# An antibody against plethodontid modulating factor

An isoleucine on a short helix marked the site on plethodontid modulating factor, a salamander courtship pheromone. Acidic residues lay nearby, beside a strand bearing a phenylalanine and an arginine. The binder was an antibody Fv, and all structures and binding effects came from prediction, not measurement.

Target: MRSTALLIVLVALFSTGEALRCYELDGTIVECEPGNDDICMYFNDGAEEFRRCGMRGECEDIDAIMKTDSTTFQCCSDDLCNA

Starting binder: VH: QVQLPESGPRLVKPSETLSLTCSVSGESVNTIKVAWTWIRQHPGKGLEWIGNIYHKGKTKYSPSLKTRLTISIDTSKNQFYLRLNSATAADTAVYYCARIKYEFRFSSFNFTAKMVWGQGTTVTVSS VL: DIVMTQSPLSLPVTPGEPASISCRSSQSLLYSEGNTMLDWYLQKPGQSPQLLIYLVSDRDSGVPDRFSGSGSGTYFTLKISRVEAEDVGVYYCMQSVELPYTFGQGTKVEIK

In silico complex, binder last:
């Protein structure tokens, strides 16, 4: 992290190993926003596909609203769990 | 156009079960990306979300009511139901069924939630 | 639960004049990295609530442009630029960020 005056962000990043990491769809690894995003997600229904950080409430919503027999949906809280 | 008339007894005695029916027309209760919803409006107070039922019968209940609450769906009649056990005077309200339509925006991966309401039915819990 | 607090609770208005209603949430209504899930409903006398504004500022189909919404974070405002007699009723803000969905107490708008 280079020379930003965002001490709050730097403090969050100093909590390495405590910040959840998730895959993006292209295989890139990202650190999730502390205090806001607390899960990793993978979704695929044949038309839409994504991997990202997300909120736990978002997982509950997608599971209830969009999940069908043809949907792959994973919502998990372990580091790099959405592979 | 979706219509959502509510029906059921208007007077319920304390300790009895409050039971209501929502008869859906213009849309199947099996529609994906929709929640079939109960909301109530207390006299002199505001609106309270009661619970949702989704296309496969999954339910989400208000934490304050969940121990007494059952929401169910009958696809052959295109109806969904509210049962609230052990009624008290605090359950006196206008009860609405509603449909929440969720729109998923792919670019942001976010929902919008738009509600269409039934006309409401008054239920009084009194001796 | 997210607490929604409206002000004022009663708003007598003169037709042709502007009106403003505020709504405050106990926490941010930002949903993930995207939408702010704050909606406004109007319950006209003898009717059920109807959607007016969604996502803070987007008017639902058929809603006149004299209605506008604004705000961010935890503080939101509904404005009516020129109140008409048909605008009377109870206005509710609602959050749809998380269950249970919660409403403000309502603002009763009436002609004085």
């Amino acid at each position: 992290m280079r020379s930003t005056a965002l001490l709050i962000v730097l403090v969050a990043l100093f909590s390495t190993g405590e910040a959840l990491r998730c895959y993006e769809l292209d295989g890139t690894i990202v650190e999730c926003e502390p205090g806001n995003d607390d899960i990793c997600m993978y979704f695929n229904d044949g038309a839409e596909e994504f991997r990202r950080c997300g909120m736990r409430g978002e997982c509950e919503d997608i599971d209830a609203i969009m999940k069908t027999d043809s949907t792959t949906f994973q919502c998990c809280s372990d580091d790099l769990c959405n592979a | 156009q979706v219509q959502l008339p509510e029906s059921g007894p208007r007077l319920v005695k304390p300790s009895e079960t409050l039971s209501l029916t929502c008869s859906v027309s213009g849309e199947s209760v099996n529609t994906i990306k929709v929640a079939w919803t109960w909301i109530r409006q207390h006299p002199g107070k505001g609106l309270e979300w009661i619970g949702n039922i989704y296309h496969k019968g999954k339910t989400k209940y208000s934490p304050s009511l969940k121990t007494r609450l059952t929401i169910s769906i009958d696809t052959s009649k295109n109806q969904f139901y509210l049962r609230l056990n052990s009624a008290t005077a605090a359950d006196t309200a206008v009860y609405y069924c509603a449909r929440i339509k969720y729109e998923f925006r792919f670019s942001s991966f976010n929902f919008t939630a738009k509600m269409v309401w039934g006309q409401g039915t008054t239920v009084t819990v009194s001796s | 639960d997210i607490v929604m607090t409206q002000s004022p609770l009663s708003l007598p208005v003169t037709p042709g004049e502007p009106a403003s209603i505020s709504c405050r949430s106990s926490q941010s209504l930002l949903y993930s990295e995207g939408n702010t899930m704050l909606d406004w409903y109007l319950q006209k006398p003898g009717q059920s609530p109807q959607l007016l504004i969604y996502l803070v500022s987007d008017r639902d189909s058929g809603v006149p442009d004299r209605f506008s919404g604004s705000g961010s974070g935890t503080y939101f405002t509904l404005k009516i630029s020129r109140v008409e007699a048909e605008d009377v009723g109870v206005y509710y803000c609602m959050q749809s960020v998380e269950l249970p969905y919660t409403f403000g107490q309502g603002t009763k708008v009436e002609i004085k």

Numbering runs sequentially along each chain. HC and LC mark the antibody's heavy and light chains, and unprefixed residues belong to the target.

## HC p.Thr31Ala/p.Lys33Gly, LC p.Met37Gln

HC Lys33, in CDR-H1, packed against Ile65 and Met66 and shared a backbone hydrogen bond with Ile65. HC Thr31 and LC Met37 made no steady contact. Evaluating this mutant suggested essentially unchanged predicted binding, so the starting design stayed.

HC Gly33 kept the bond, which needs no side chain. Elsewhere, hydrogen bonds to Arg52 and Glu58 vanished while LC Glu98 gained a salt bridge to Arg56, perhaps in compensation.

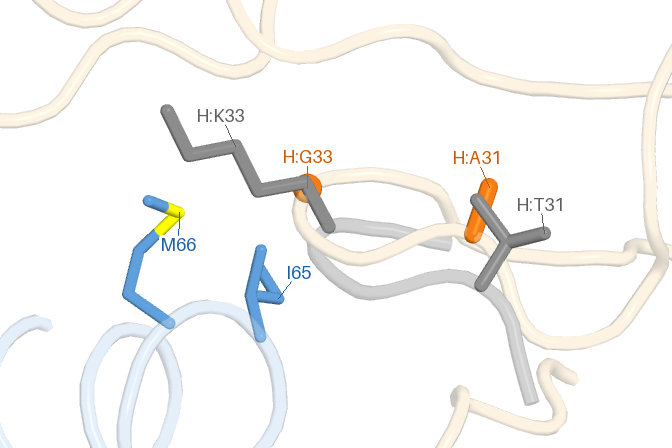
HC p.Lys33Gly/p.Thr31Ala near Ile65 and Met66, with old side chains gray, new ones orange and target residues blue. The close-ups each come from a single predicted structure, whose polar contacts are dashed; only those that persist from model to model count as bonds in the text.

## HC p.Tyr54Leu/p.Phe104Gln, LC p.Tyr31Trp

HC Tyr54 (CDR-H2) rested on Ala64 and Ile65, and HC Phe104 (CDR-H3) on Met66. LC Tyr31 (CDR-L1) lay against Glu58 and hydrogen-bonded to Asp61. Affinity was estimated to be lower than the starting design's.

No reliable pose emerged. Removing two rings from the helix's hydrophobic patch may have been costly.

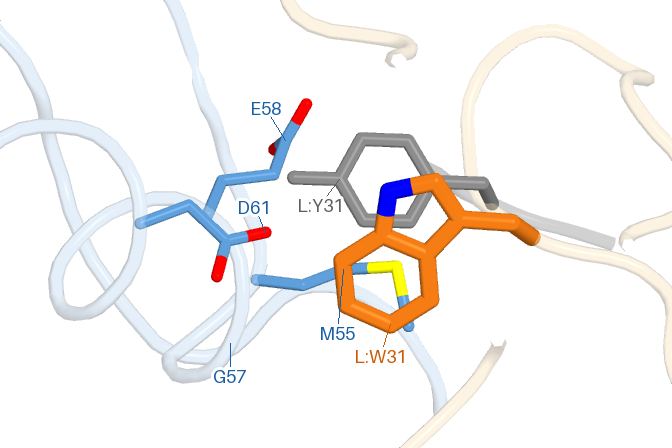
LC p.Tyr31Trp near Glu58 and Asp61.

## HC p.Tyr54Met, LC p.Ser32Tyr

HC Tyr54 covered Ala64 and Ile65, while LC Ser32 hydrogen-bonded to Glu58. Following these mutations, predicted binding was reduced.

The binder's placement was uncertain. Methionine lacks the ring's flat face, and tyrosine may have crowded the serine's space.

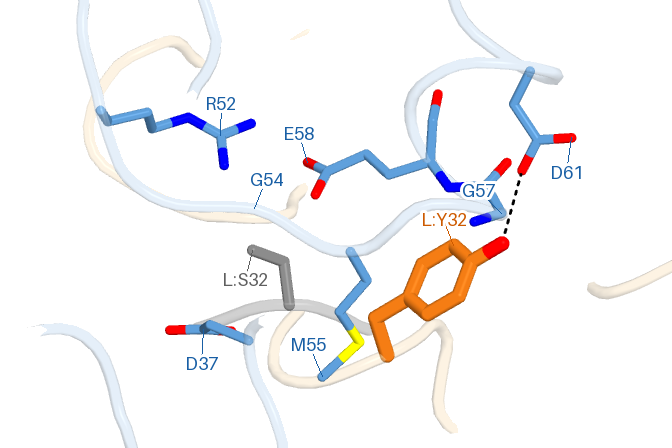
LC p.Ser32Tyr near Asp37, Met55 and Glu58.

## HC p.Lys33Gly, LC p.Ser32Gly

These mutations removed the HC side chain lying on Ile65 and Met66 and the LC hydroxyl bonded to Glu58. With both swapped in, the antibody ended up a stronger predicted binder and became the best design so far.

HC Gly33 retained its backbone bond, and LC Gly32 grazed Met55 and Glu58. Glycine may have let the loops settle more comfortably, though neither mutation was tested alone.

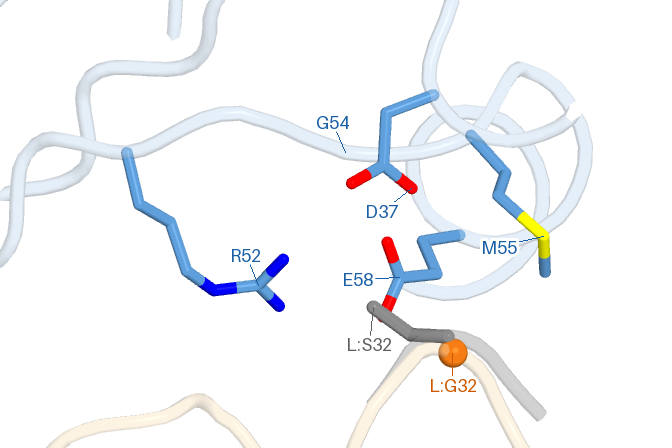
LC p.Ser32Gly near Met55 and Glu58.

## HC p.Tyr54Asp/p.Ser107Ile

HC Tyr54 still lay on Ala64 and Ile65, and HC Ser107 brushed Phe50. One would have expected this mutant to bind far more weakly than the best design so far.

Its pose was unresolved. Aspartate plausibly suited neither the nonpolar contact nor the acidic surroundings.

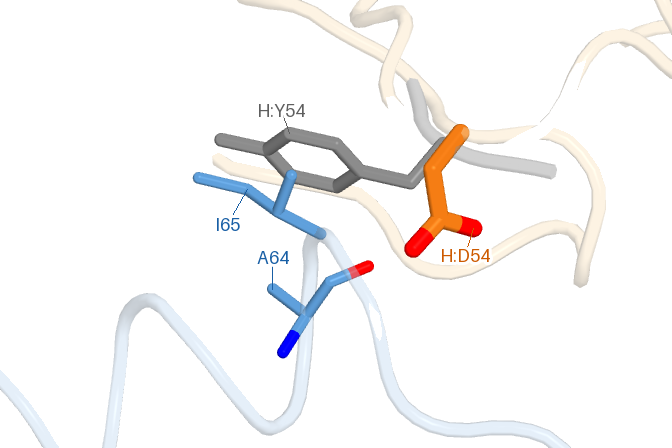
HC p.Tyr54Asp, overlaid on the earlier pose, near Ala64 and Ile65.

## HC p.Gly33Lys/p.His55Ile

HC Gly33 bonded to the backbone of Ile65, and HC His55 to that of Lys67. Assessment pointed to poorer predicted binding.

The restored lysine kept its bond and touched Met66, which HC Ile32 lost. HC Ile55 only skimmed Ala64, Ile65, Lys67 and Thr68. Its side chain cannot hydrogen-bond, a likely part of the cost.

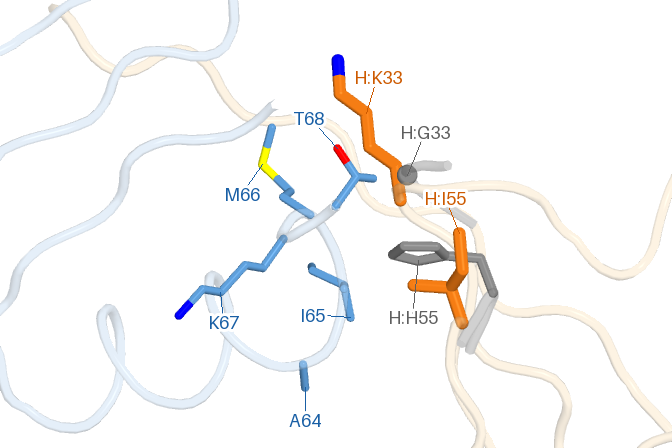
HC p.His55Ile/p.Gly33Lys near Ile65, Met66 and Lys67.

## HC p.Ile32Met/p.Val34Ala/p.Tyr102Phe

HC Ile32 packed against Met66 and Thr68. HC Val34 touched Ile65 lightly, and HC Tyr102 rested on it. Estimated affinity fell below that of the best design so far.

With no dependable pose, the contacts could not explain why these conservative changes hurt.

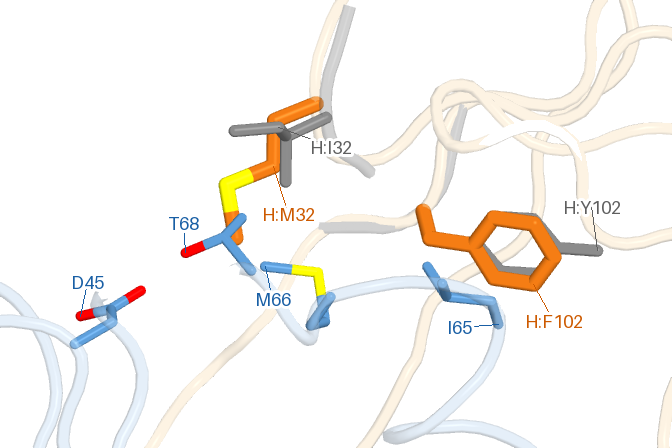
HC p.Ile32Met/p.Tyr102Phe, overlaid on the earlier pose, near Ile65, Met66 and Thr68.

## HC p.Tyr54Trp/p.Phe109Glu, LC p.Tyr31Lys

The outgoing rings were HC Tyr54 on Ala64 and Ile65, HC Phe109 on Phe50 and Ile62, and LC Tyr31 beside Glu58 and Asp61. After these mutations, modelled binding was greatly reduced.

No clear pose formed. A carboxylate facing Phe50 and Ile62 would be costly to bury, but blame could not be apportioned.

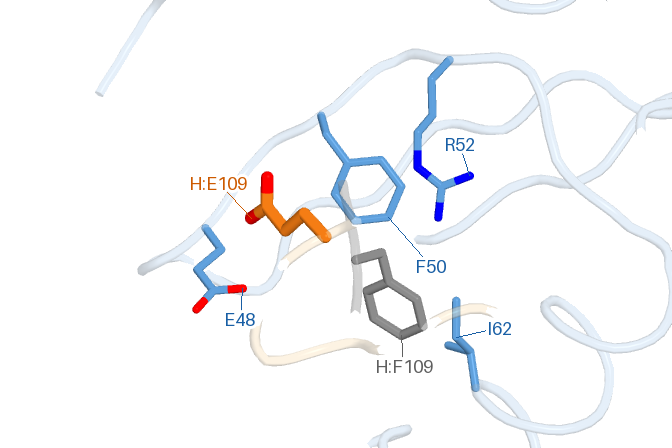
HC p.Phe109Glu near Phe50 and Ile62.

## HC p.Gly33Asn/p.Lys58Arg

HC Gly33 held the backbone of Ile65, while HC Lys58 formed a salt bridge with Asp63 and touched Ala64. The swaps left a much weaker predicted binder.

Its position was undetermined. Arginine preserved the charge, so its bulkier tip or the asparagine may have fitted poorly.

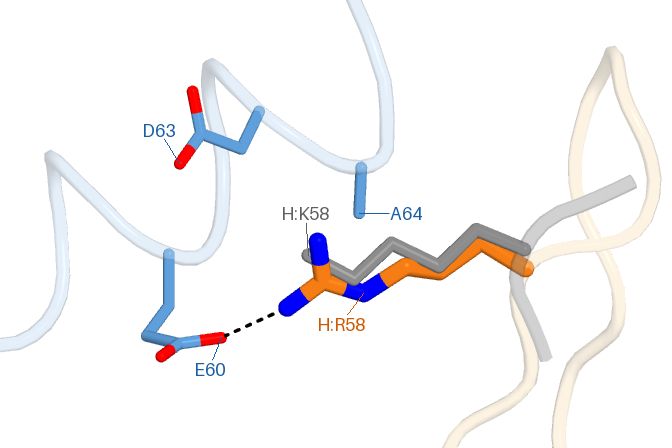
HC p.Lys58Arg near Asp63 and Ala64.

## HC p.Ile32Met/p.Lys58Arg/p.Tyr102His, LC p.Tyr31Phe

HC Ile32 met Met66 and Thr68, HC Lys58 paired with Asp63, HC Tyr102 covered Ile65, and LC Tyr31 bonded to Asp61. Much looser binding was expected than for the best design so far.

No pose was trustworthy. Phenylalanine lacked the hydroxyl for Asp61, and histidine offered Ile65 a smaller, more polar ring, either a possible cause.

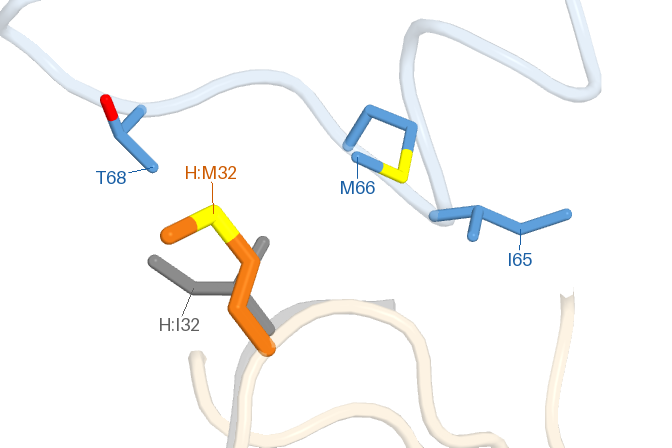
HC p.Ile32Met, overlaid on the earlier pose, near Met66 and Thr68.

## HC p.Gly33Leu/p.Tyr54Phe/p.Lys56Arg/p.Ser108Val

HC Gly33 and HC Tyr54 engaged Ile65, HC Lys56 formed a salt bridge with Asp69, and HC Ser108 had a backbone hydrogen bond to Arg52. The calculation suggested far poorer binding.

Docking was uncertain. Branched side chains may have disturbed the two backbone bonds.

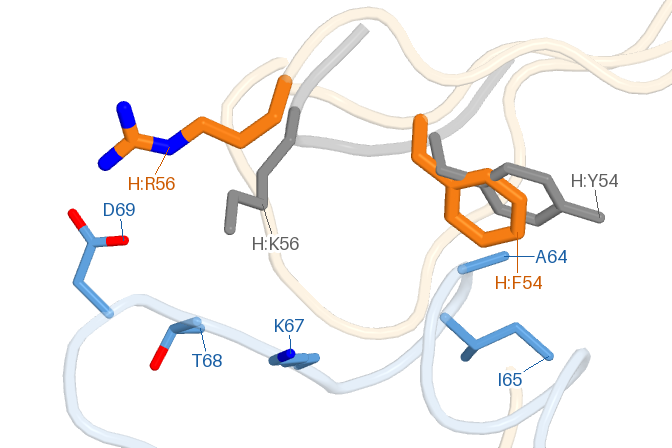
HC p.Lys56Arg/p.Tyr54Phe, overlaid on the earlier pose, near Ala64, Ile65 and Asp69.

## HC p.Val34Ala/p.Tyr102Phe, LC p.Tyr31His/p.Glu33Arg

HC Val34 and HC Tyr102 bordered Ile65, LC Tyr31 bonded to Asp61, and LC Glu33 sat near the like-charged Asp37. Affinity was estimated to trail that of the best design so far.

No convincing pose appeared. Any benefit from reversing the charge may have been masked by the HC pair, already part of one losing mutant.

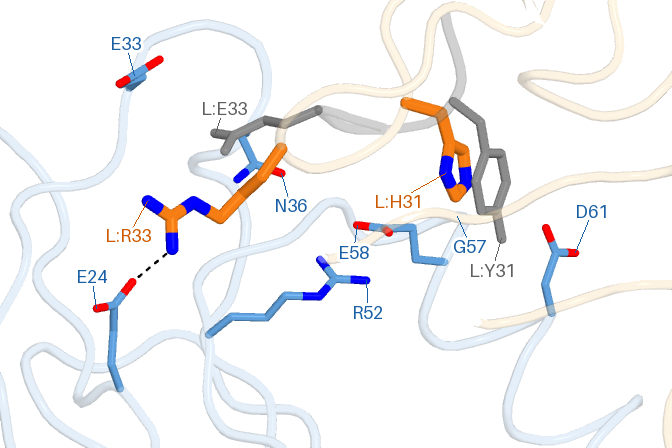
LC p.Tyr31His/p.Glu33Arg near Asn36, Glu58 and Asp61.

## HC p.Gly33Val/p.Phe111Tyr

HC Gly33 bonded to the backbone of Ile65, and HC Phe111, in CDR-H3, packed against that residue. Following these mutations, computed binding dropped sharply.

The pose was again unsettled. Valine may have constrained the backbone, or the added hydroxyl may have been awkward in nonpolar surroundings.

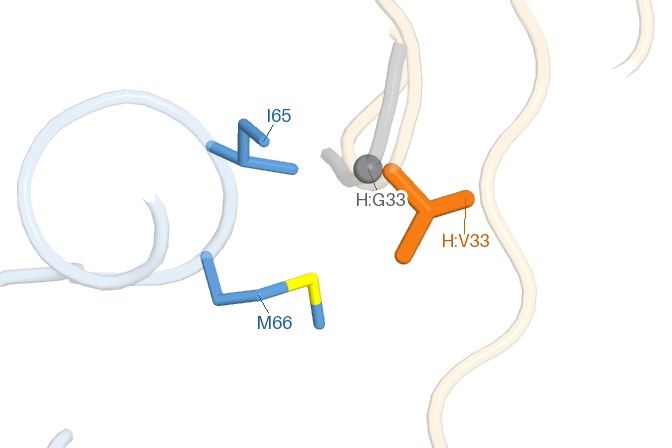
HC p.Gly33Val, overlaid on the earlier pose, near Ile65 and Met66.

## HC p.Tyr102Trp/p.Phe104Lys/p.Phe109Leu

These CDR-H3 rings lay on Ile65, on Met66, and on Phe50 and Ile62, respectively. Exchanging them gave a weaker predicted binder.

HC Trp102 kept Ile65, but HC Leu109 held only Phe50, and HC Lys104 left Met66 for Glu48 and a salt bridge with Asp45. HC His55 lost its bond to Lys67. The ion pair and new LC contacts with Glu58 and Arg52 apparently failed to repay these losses.

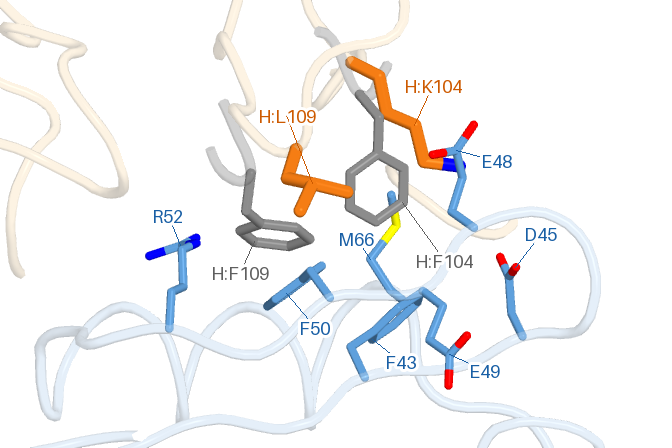
HC p.Phe109Leu/p.Phe104Lys near Asp45, Phe50 and Met66.

## HC p.Asn110Gln/p.Phe111Leu, LC p.Tyr31Lys

HC Asn110 had no steady partner, HC Phe111 touched Ile65, and LC Tyr31 met Glu58 and Asp61. This mutant was expected to bind more tightly than the best design so far, and replaced it.

HC Gln110 hydrogen-bonded to Glu58, HC Leu111 spanned Ile62, Ile65 and Met66, and LC Lys31 formed a salt bridge with Asp61. HC Phe104 gained Phe50 and Ile62, while HC Phe109 released Ile62. Closer packing and complementary charge probably combined. The same lysine's earlier poor showing may have reflected its companion mutations.

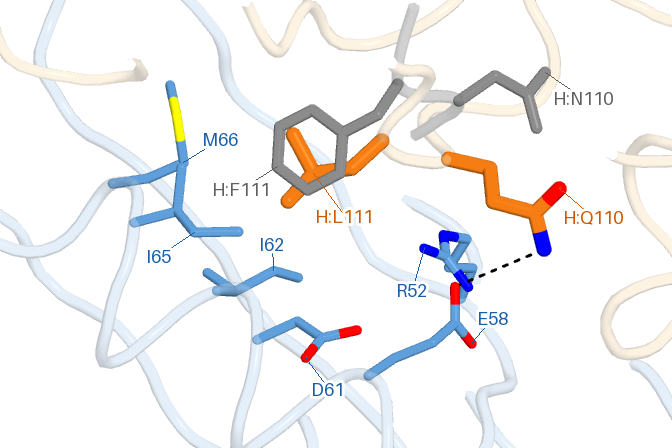
HC p.Phe111Leu/p.Asn110Gln near Glu58, Ile62, Ile65 and Met66.

## HC p.Thr31Ile/p.Ile32Ala/p.Val34Phe, LC p.Asn35Asp

HC Ile32 packed against Met66 and Thr68, and HC Val34 grazed Ile65. HC Thr31 and LC Asn35 lacked steady contacts. Evaluation suggested better predicted binding, and all four mutations were kept.

HC Ala32 retained only Met66, HC Phe34 still just brushed Ile65, and HC Ile31 and LC Asp35 found no stable partner. LC Glu33 now lay against Asp37. These contacts did not explain the gain.

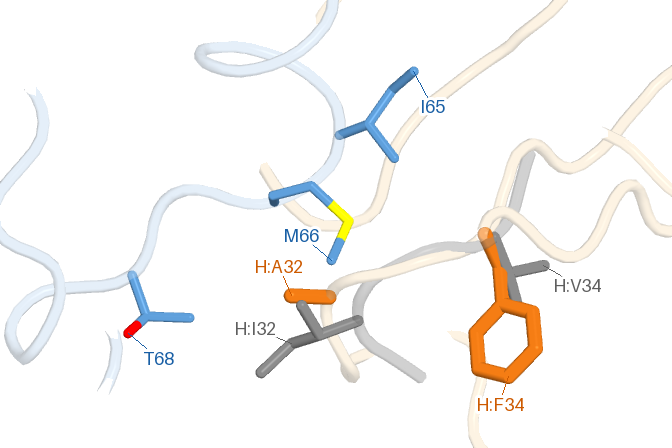
HC p.Ile32Ala/p.Val34Phe near Ile65, Met66 and Thr68.

## The resulting design

That mutant was the best overall, with a confidently modelled interface and far better predicted binding than the start. It carried HC p.Thr31Ile/p.Ile32Ala/p.Lys33Gly/p.Val34Phe/p.Asn110Gln/p.Phe111Leu and LC p.Tyr31Lys/p.Ser32Gly/p.Asn35Asp.

Final binder: VH: QVQLPESGPRLVKPSETLSLTCSVSGESVNIAGFAWTWIRQHPGKGLEWIGNIYHKGKTKYSPSLKTRLTISIDTSKNQFYLRLNSATAADTAVYYCARIKYEFRFSSFQLTAKMVWGQGTTVTVSS VL: DIVMTQSPLSLPVTPGEPASISCRSSQSLLKGEGDTMLDWYLQKPGQSPQLLIYLVSDRDSGVPDRFSGSGSGTYFTLKISRVEAEDVGVYYCMQSVELPYTFGQGTKVEIK

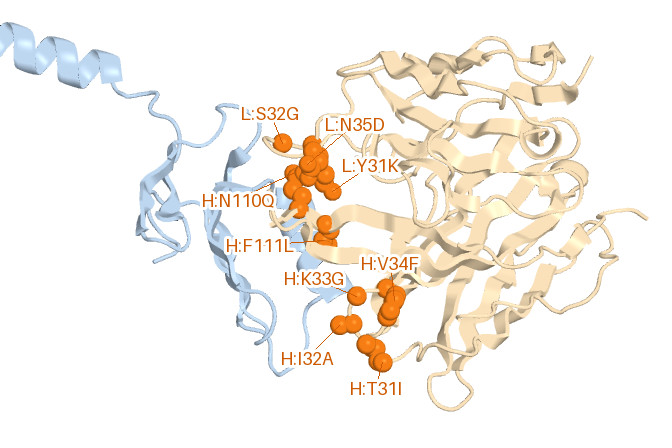
The final complex, with the target pale blue, the binder pale orange and mutated side chains as orange spheres.

## What this target wants

The predictions favored hydrophobic cover for Phe50, Ile62, Ile65 and Met66, supplied by aromatic rings at HC 54, 102, 104 and 109 and leucine at HC 111. Hydrogen bonds framed this patch, joining HC Gly33 to Ile65, HC His55 to Lys67, and HC Ser108 and HC Phe109 to Arg52. Lysines suited the acidic rim, with LC Lys31 meeting Asp61 and HC Lys60 meeting Glu60. Small residues were favored at HC 32, HC 33 and LC 32.

The predictions argued against replacing HC Tyr54, enlarging HC Gly33, substituting arginine at HC 58, or putting charged or polar side chains at HC 104 and 109. Because mutations always came in groups, each of these preferences remained an inference.